The target is the regulatory protein RecX from an Omnitrophica bacterium, shown here as a sequence that may be only one domain of it. RecX proteins are best known as regulators of the recombinase RecA.

Target sequence: MLRKSNKDPFSRALGYAYRLLSVRGRSENELKARMKEKGYGRERIDEIILYLKDKGFIDDSKFARAWIEDRSQFKPKGVMALRDELFRKGLDRATIDGAIEDAGIDESKAARALAEEKCASFKGADAIKRKRSVYNHLARRGFSFSVINDIINTL

The binder is a small helical protein of 85 residues.

Starting binder sequence: SRLIRRLILLLTRRGLEEQAEAAFELLRERHGPAAYAPPPDEDEDDEEEFERLASSDDPEADRLVEAFGENTDEGIRAAYRAISQ

The predicted pose of the binder on its target:
Amino acid sequence: MLRKSNKDPFSRALGYAYRLLSVRGRSENELKARMKEKGYGRERIDEIILYLKDKGFIDDSKFARAWIEDRSQFKPKGVMALRDELFRKGLDRATIDGAIEDAGIDESKAARALAEEKCASFKGADAIKRKRSVYNHLARRGFSFSVINDIINTL
Amino acid sequence: SRLIRRLILLLTRRGLEEQAEAAFELLRERHGPAAYAPPPDEDEDDEEEFERLASSDDPEADRLVEAFGENTDEGIRAAYRAISQ
């Protein structure tokens, strides 16, 4: 660590965690994994995580909220894609589900806007090819199958 | 929020943990939920760039750390001005 490391072991571990957080926001599990890779033991990591949570410097619910807000505004995605992305960032299922519910995402509205845009680009194509293209486009963006089917049945 | 995170890094490397915590509180206050998660396309490899900046002889960074590290009203205002730029 630093040459000024006459500090106790807790303070040294905390300094490392602060360095990781100074780069960007991180999930609890990502931080645990990085500290384990650095060589800290489980008990020390647990102490640091508890301290950071008590201080409000990490918060997986707020992580999920910020993640969803950014993607909902500029790059609409379906709920399935958002869940997958957050899971890969280390958040547990209960936290992800709660954040999705709290966000109040209108998948049908977002999916219809994308479907209408996609349909406009298929001028002259037959109806079967247009529906397949819309279906694949919406599925790739992670919209639920019930939402996609409702849209396809009303094209 | 990158400027505040750079300040946190520099304070942490100098062992100024109380000041680093104050800068974290500032980050949270200024950016809300965005303080907790990376932006959509941010690369995790930014750590090497932050380490390089923190170890360089940067007079501006040194002035920011010194002003904020004194934990005075003037030091806090100087850090706010620099971060707000």

Both the structures and the outcomes below come from computation, not measurement: they are what a structure prediction model expects, and real binding may differ.

The site is built from several target helices and the loops between them. Tyr18, Leu21 and Phe57 offer greasy or aromatic surface, as do Phe63, Ala66 and Trp67 further along. Around them lie basic side chains, including Lys7, Arg19, Arg24, Arg26, Lys55, Lys62 and Arg65.

The starting binder meets this surface with two helices, a long loop and a third helix. On helix 1, the binder's Arg5 hydrogen-bonds through its side chain to the backbone of target Leu21. On helix 2, the binder's Glu21 reaches Tyr18, Tyr51 and Lys55 of the target, while its Phe24 lies against Tyr18, Leu21 and Phe57. In the loop, the binder's Tyr36 covers target residues from Gly56 to Lys62, and its Pro38 rests on Phe63 and Trp67. Each step below changes the best design so far, called the reference.

**Step 1: P33D**

For the P33D variant, we'd expect binding to be stronger than the reference's. Position 33 is in the binder's loop, where the proline touches target Ala66. The new aspartate instead lies against Lys62 and forms salt bridges with Lys62 and Arg65. A likely reason for the gain is charge: an acid suits this basic patch better than a neutral proline. P33D is carried forward into the reference.

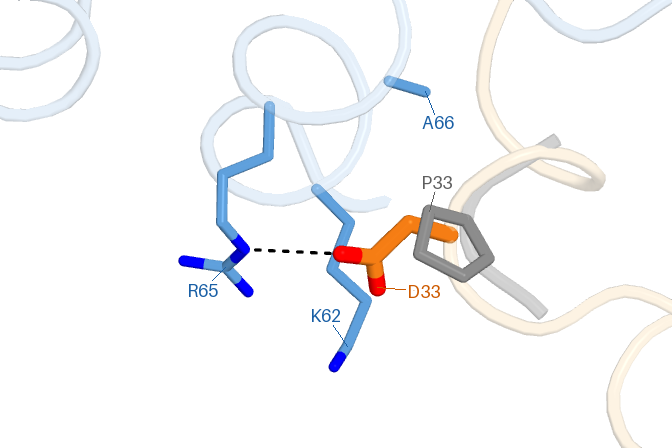
Close-up of P33D with target residues Lys62, Arg65 and Ala66; the old side chain is gray, the new one orange and the target's residues blue. Each close-up shows one of several predicted models, with close polar atoms joined by dashes; a bond that most other predictions lack is treated as absent in the text.

**Step 2: D62Y**

If we introduce D62Y, what we will see is steady binding, according to the model. Residue 62 is on the binder's fourth helix, and neither the aspartate nor the tyrosine makes a lasting contact with the target. A substitution that stays clear of the interface can plausibly leave binding alone, even one this large. The reference stays as it was.

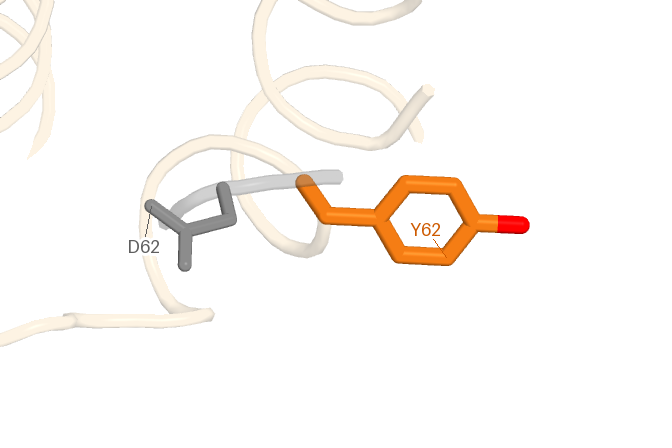
Close-up of D62Y, with the old binder laid onto the new pose; no target residue is close enough to be drawn.

**Step 3: R5M and D33G**

Mutation: R5M with D33G. Predicted binding call: greatly weakened relative to the reference. In the reference, the binder's Arg5 bonds to the backbone of target Leu21 and lies against Ser22 and Arg24, while Asp33 pairs with Lys62 and Arg65. For the variant, the model cannot settle on a placement, so no new contacts can be read. Methionine and glycine both lack the charge of the residues they replace, which may contribute, but the two effects cannot be separated. The reference is kept.

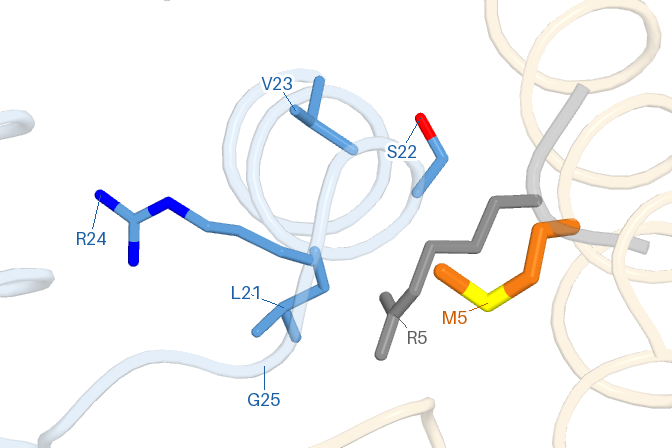
Close-up of R5M with target residues Leu21, Ser22, Val23, Arg24 and Gly25.

**Step 4: F24M**

Tried F24M; binding to the target rises, per model. Position 24 is on the binder's second helix, and the methionine touches the same target residues as the phenylalanine did: Tyr18, Leu21 and Phe57. Nearby, the binder's Ile8 now also reaches Tyr18, and its Glu17 reaches Ser11. Methionine keeps the greasy character this pocket accepts, and its slimmer side chain may let neighbors settle closer. F24M joins the reference.

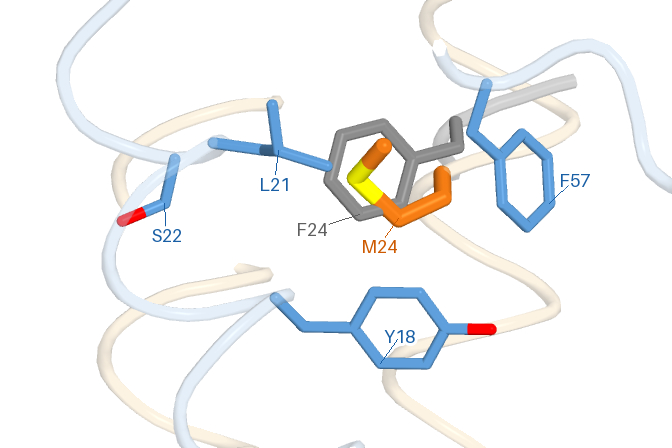
Close-up of F24M with target residues Tyr18, Leu21, Ser22 and Phe57.

**Step 5: R5W, E17S and P38W**

Flagging R5W, E17S and P38W together: probably much looser than the reference, by the model's estimate. Before the change, the binder's Arg5 holds the backbone of target Leu21, Glu17 pairs with Lys7, and Pro38 rests on Arg24, Phe63 and Trp67. Afterwards the predicted placement is too uncertain to interpret. The set removes a positive and a negative charge and adds two bulky tryptophans, any of which could matter. No single substitution can be blamed, and the reference does not change.

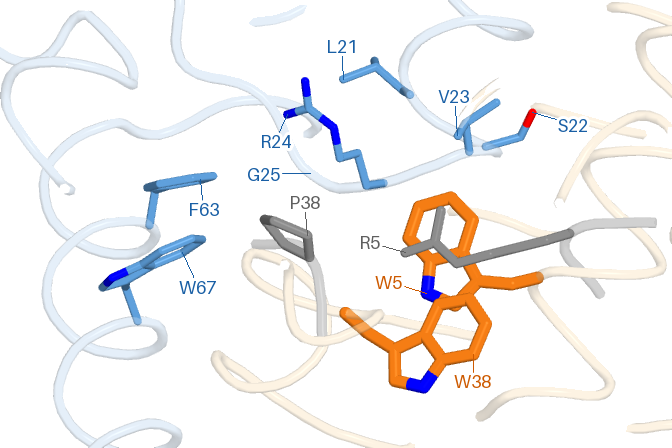
Close-up of P38W and R5W with target residues Leu21, Ser22, Val23, Arg24, Gly25, Phe63 and Trp67.

**Step 6: R5P, E21M and E66L**

Assessed R5P, E21M and E66L; the binder is predicted to underperform the reference by a wide margin. Here the contacts can be followed. Proline at position 5 keeps only a touch on target Ser22 and loses the bond to Leu21. Methionine at position 21 still lies against Lys55 and Phe57, but the hydrogen bonds to Tyr18 and Tyr51 and the salt bridge with Lys55 are gone. Residue 66 has no lasting contact in either form. Loss of polar and charged partners probably explains much of the drop, though its division between positions 5 and 21 is unknown. The reference remains in place.

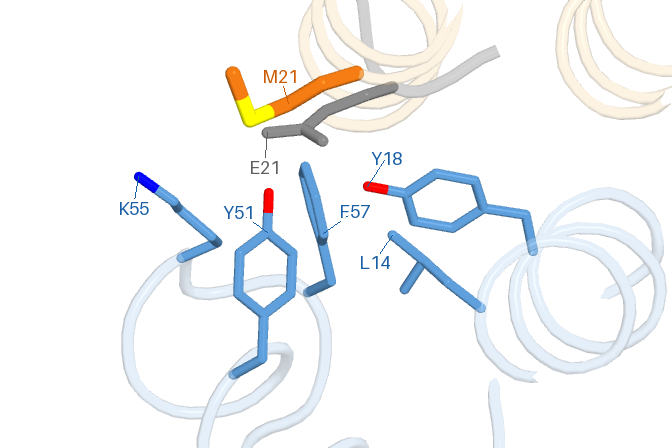
Close-up of E21M with target residues Leu14, Tyr18, Tyr51, Lys55 and Phe57.

**Step 7: A37L and P38A**

For the A37L and P38A variant, we'd expect binding to be on par with the reference's. The binder's Ala37 sits on target Phe63; the leucine moves to Ala66 and Asp70 and pairs backbone to backbone with Gly25. Alanine at position 38 keeps Phe63 and Trp67, gives up Arg24, and hydrogen-bonds through its own backbone to Arg71. Elsewhere, the binder's Asp46 gains salt bridges with Arg26 and Arg34, while Tyr36 loses its contact with Phe57. Gains and losses seem to balance. The pair is not carried forward.

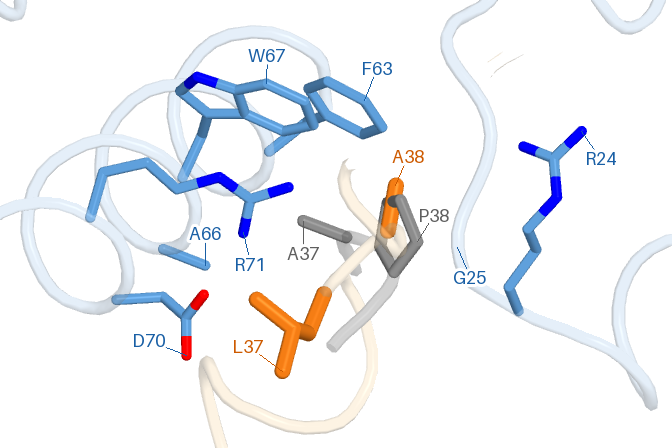
Close-up of P38A and A37L with target residues Arg24, Gly25, Phe63, Ala66, Trp67, Asp70 and Arg71.

**Step 8: E21V, A37V and E51Q**

If we introduce E21V, A37V and E51Q, what we will see is much looser binding, the model predicts. Valine at position 21 touches Lys55 and Phe57 of the target but has none of the glutamate's hydrogen bonds or its salt bridge. Valine at position 37 actually spreads over Phe63, Ala66 and Trp67. Glutamine at position 51 has no charge to pair with Arg19. The whole binder also shifts on the target. Lost acidity is a reasonable suspect, but the substitutions came together. The reference stands.

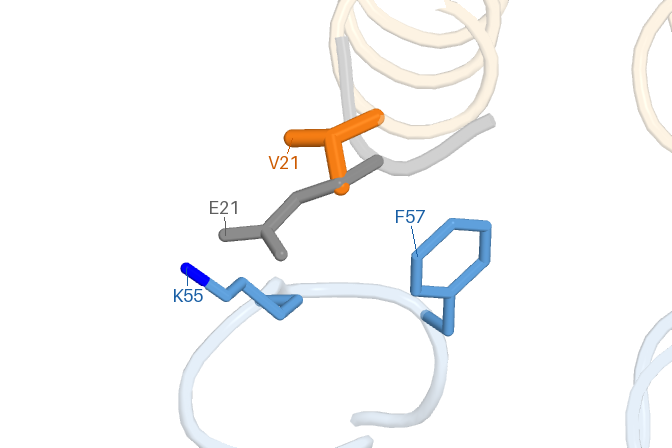
Close-up of E21V, with the old binder laid onto the new pose and target residues Lys55 and Phe57.

**Step 9: T12V**

Mutation: T12V. Predicted binding call: unchanged relative to the reference. This helix 1 residue of the binder touches target Tyr18 and Arg19 as threonine, and Gly15 and Tyr18 as valine. Among the binder's acids, Glu42 gains a salt bridge with Arg24 while Glu47 loses one with Arg26. Threonine and valine are close in size, which fits the flat result. The reference keeps its threonine.

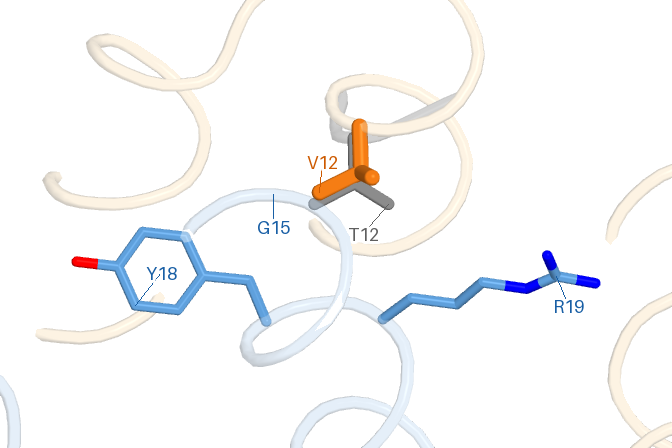
Close-up of T12V with target residues Gly15, Tyr18 and Arg19.

**Step 10: M24L**

Tried M24L; binding to the target holds steady, per model. Leucine covers the same target residues as methionine: Tyr18, Leu21 and Phe57. Other contacts rearrange: the binder's Arg5 loses its bond to the backbone of Leu21, and Asp46 pairs with Arg24 and Arg26 as Glu47 lets go of Arg26. Since both side chains are greasy and similar in size, a level outcome is unsurprising. Methionine stays in the reference.

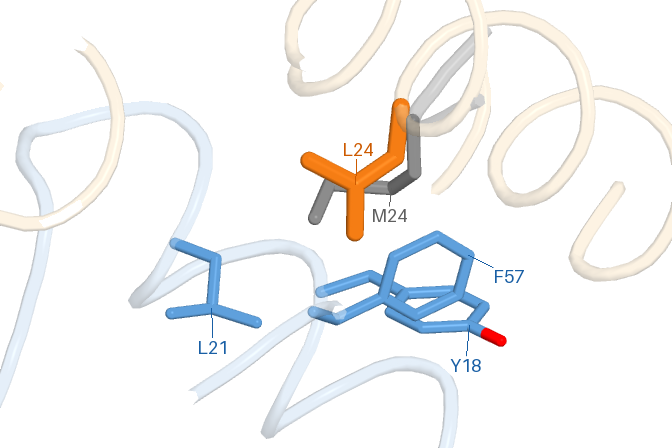
Close-up of M24L with target residues Tyr18, Leu21 and Phe57.

**Step 11: I8Q and R13D**

Flagging I8Q and R13D: probably indistinguishable from the reference, on the model's evidence. Both lie on the binder's first helix. Isoleucine 8 touches target Tyr18 and Ser22; glutamine keeps Ser22 and bonds through its side chain to the backbone of Tyr18. Arginine 13 has no lasting partner, whereas aspartate forms a salt bridge with Arg19. Against this, the binder's Thr12, Glu17 and Glu21 each lose a contact. The new polar contacts may simply offset those losses. Neither substitution is kept.

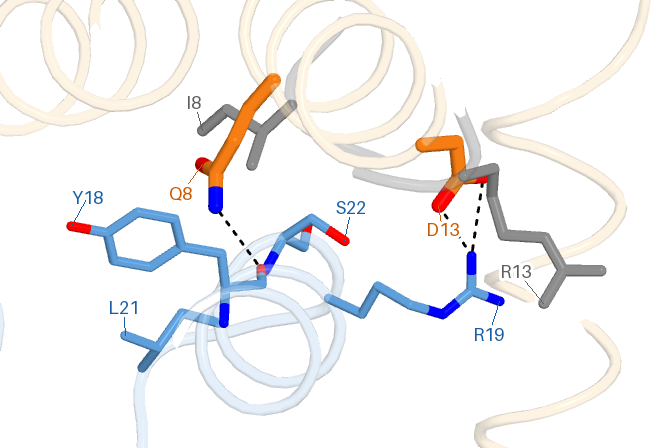
Close-up of I8Q and R13D with target residues Tyr18, Arg19, Leu21 and Ser22.

**Step 12: R14N, E21Y and Y36N**

Assessed R14N, E21Y and Y36N; the binder is predicted to underperform the reference badly. The reference's Glu21 engages Tyr18, Tyr51, Phe57 and Lys55 of the target. Its Tyr36 bonds to the backbone of Gly56 and covers Gly56 through Asp59 as well as Lys62. Arg14 makes only marginal contact with Arg3. The variant has no placement the model trusts. Loss of the acid at 21 and of the broad aromatic ring at 36 could each hurt, but this step cannot tell them apart. The reference is retained.

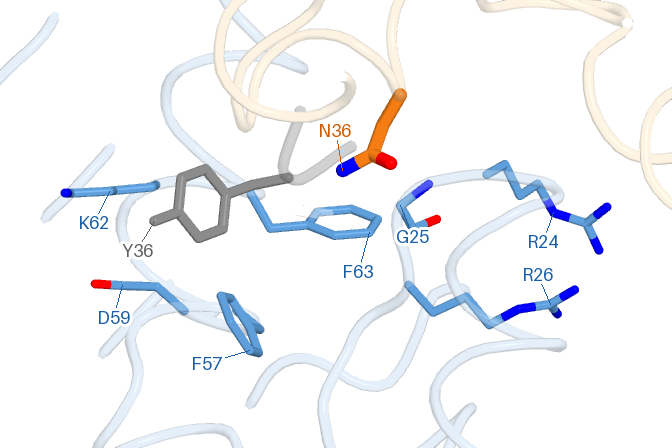
Close-up of Y36N, with the variant laid onto the earlier design's pose and target residues Arg24, Gly25, Arg26, Phe57, Asp59, Lys62 and Phe63.

**Step 13: P40G and E42D**

For the P40G and E42D variant, we'd expect binding to be on par with the reference's. In the binder's loop, Pro40 lies against target Asp70 and Arg71; glycine replaces this with a backbone hydrogen bond to Asp70. Glu42 only grazes Val23 and Arg24, while aspartate forms a salt bridge with Arg24. The binder's Glu44 and Asp46 also gain salt bridges, with Lys89 and Arg24. The contacts alone do not show why these additions bring no predicted benefit. The reference is unaltered.

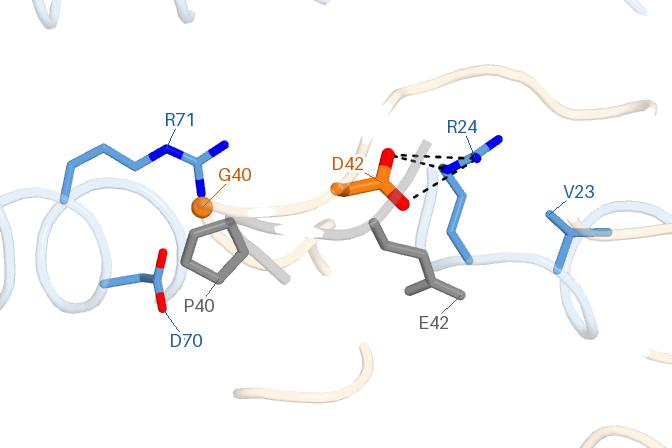
Close-up of P40G and E42D with target residues Val23, Arg24, Asp70 and Arg71.

**Step 14: D33E**

If we introduce D33E, what we will see is steady binding, in the model's view. Glutamate does what aspartate did at this loop position, lying against target Lys62 and pairing with Arg65. The one loss is elsewhere, where the binder's Glu51 no longer pairs with Arg19. The shared negative charge probably matters more here than the extra length. Aspartate remains in the reference.

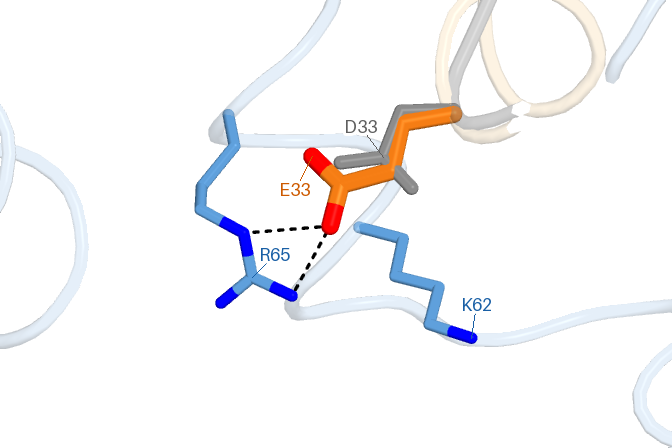
Close-up of D33E with target residues Lys62 and Arg65.

**Step 15: R5E, E21D and E47P**

Mutation: R5E with E21D and E47P. Predicted binding call: weakened relative to the reference. Glutamate at position 5 touches target Ser22 but loses the bond to Leu21 and the contact with Arg24. Aspartate at position 21 keeps the hydrogen bonds to Tyr18 and Tyr51 and the salt bridge with Lys55. Proline at position 47 gives up Val23 and the salt bridges with Arg26 and Arg34. The losses at 5 and 47 are the clearer candidates, yet the step does not isolate either. The reference carries on unchanged.

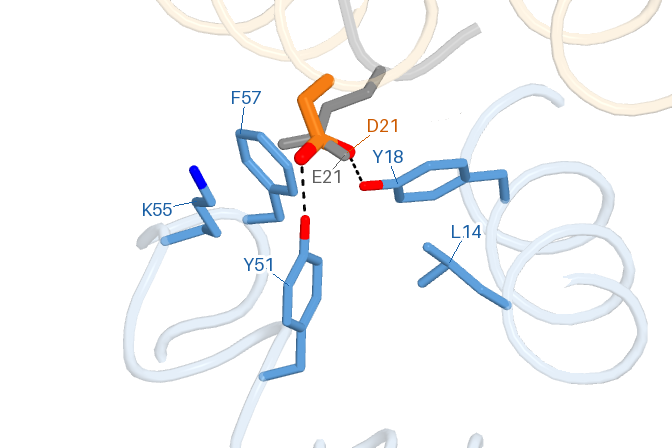
Close-up of E21D with target residues Leu14, Tyr18, Tyr51, Lys55 and Phe57.

**Step 16: P39G and E47D**

Tried P39G and E47D; binding to the target rises, per model. Residue 39 is marginal in both forms, brushing target Asp70 as proline and Arg24 and Arg71 as glycine. Aspartate at position 47 has no lasting contact, so Glu47's salt bridges with Arg26 and Arg34 are lost, but the neighboring Asp46 of the binder takes up both partners. Ala37 also pairs backbone to backbone with target Gly25. This handover preserves the charge pairing, but the contacts do not explain why the prediction improves. Both substitutions enter the reference.

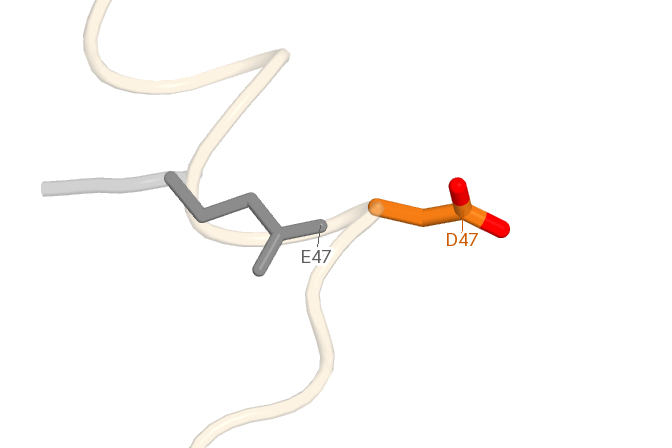
Close-up of E47D, with the old binder laid onto the new pose; no target residue is close enough to be drawn.

**Step 17: T12V, R13A and L53I**

Flagging T12V, R13A and L53I: probably indistinguishable from the reference, as modelled. Valine 12 touches target Gly15, Tyr18 and Arg19, much as threonine did. Alanine 13 drops a marginal contact with Arg19, and isoleucine 53, on the binder's third helix, loses Ser22 and Val23. The binder's Glu44 gains salt bridges with Arg24 and Arg26 but also comes near the like-charged Glu30 of the target. These modest changes appear to cancel. The reference does not move.

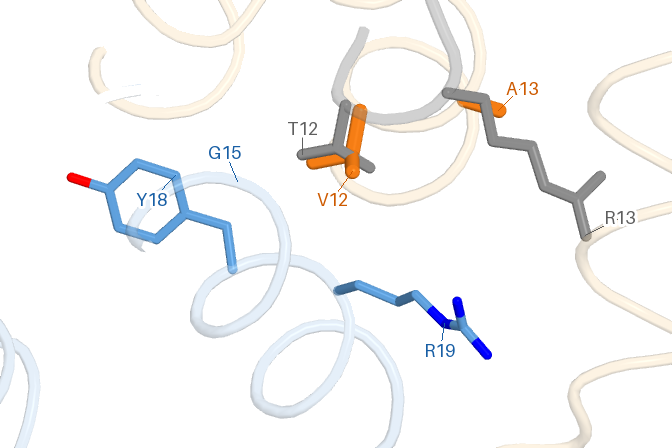
Close-up of T12V and R13A with target residues Gly15, Tyr18 and Arg19.

**Step 18: L9A, T12V and A37S**

Assessed L9A, T12V and A37S; the binder is predicted to outperform the reference. Alanine at position 9 gives up leucine's contact with target Arg19 and barely meets Ser22. Valine 12 keeps Tyr18 and Arg19. Serine 37 retains the backbone pairing with Gly25 and adds a hydrogen bond to Asp70. The binder's Asp47 now pairs with Arg19. Serine's added polarity may help, but the three substitutions are not separated. All three are carried forward.

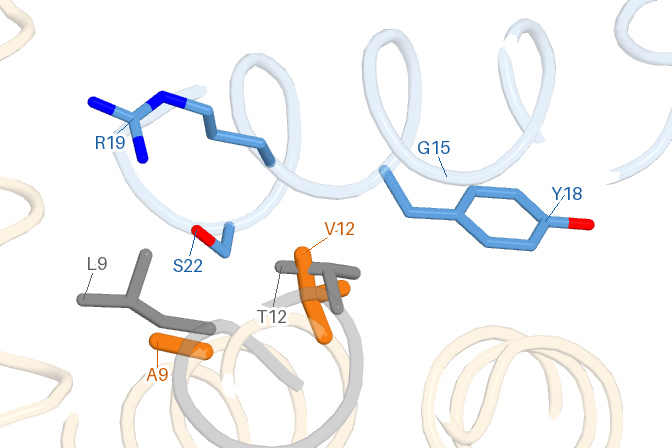
Close-up of T12V and L9A with target residues Gly15, Tyr18, Arg19 and Ser22.

**Step 19: D46P**

For the D46P variant, we'd expect binding to be on par with the reference's. On the binder's third helix, Asp46 pairs with target Arg24, Arg26 and Arg34. Proline cannot form those salt bridges and instead lies against Leu20 and Arg34. The binder's Glu49 picks up Arg24, which may soften the loss of charge. The reference keeps Asp46.

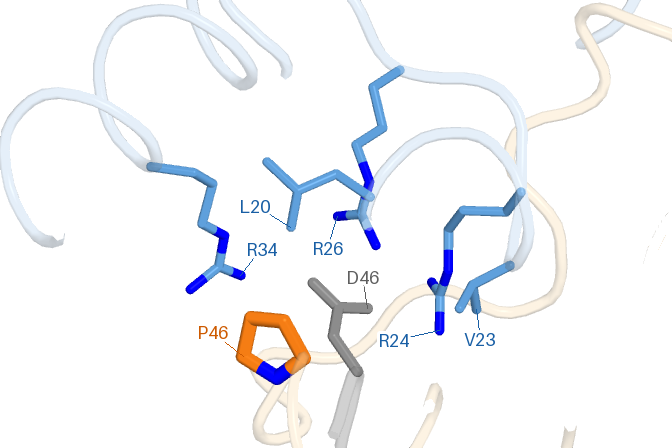
Close-up of D46P with target residues Leu20, Val23, Arg24, Arg26 and Arg34.

**The best design**

The reference left standing after step 18 is the overall best. It combines L9A, T12V, F24M, P33D, A37S, P39G and E47D, and is predicted to bind far better than the starting design.

Final binder sequence: SRLIRRLIALLVRRGLEEQAEAAMELLRERHGDAAYSPGPDEDEDDDEEFERLASSDDPEADRLVEAFGENTDEGIRAAYRAISQ

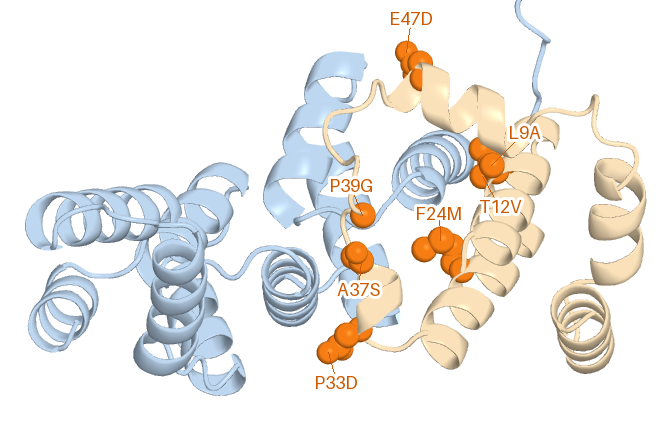
The whole final complex, with the target pale blue, the binder pale orange and the side chains that differ from the start shown as orange spheres.

**What this target wants from a binder**

The predictions favor a binder that combines a greasy center with well-placed charge. At position 24, a slim greasy side chain suits target Tyr18, Leu21 and Phe57: methionine improves on phenylalanine, and leucine matches methionine. At position 33, an acid answers Lys62 and Arg65, and aspartate and glutamate serve equally well.

Keeping Arg5 and Glu21 is the cautious choice. Every set that replaces either one is predicted to be weaker, although none tests them alone. Arg5 reaches the backbone of Leu21; Glu21 joins Tyr18, Tyr51 and Lys55. Greasy replacements at 21 lose those polar links, while aspartate preserves them. Tyr36 also merits keeping for its broad cover of the loop around Gly56, with the same doubt, since its one replacement came in a group.

Elsewhere there is more freedom. Position 12 accepts threonine or valine. Position 37 tolerates small changes, and serine appears in an improved set. On helix 3, acids facing Arg24, Arg26 and Arg34 seem able to cover for one another, so no single one looks essential. The main things to avoid are giving up the charged partners at 5 and 21, and placing tryptophan at 5 and 38 together, a change seen only alongside the loss of Glu17.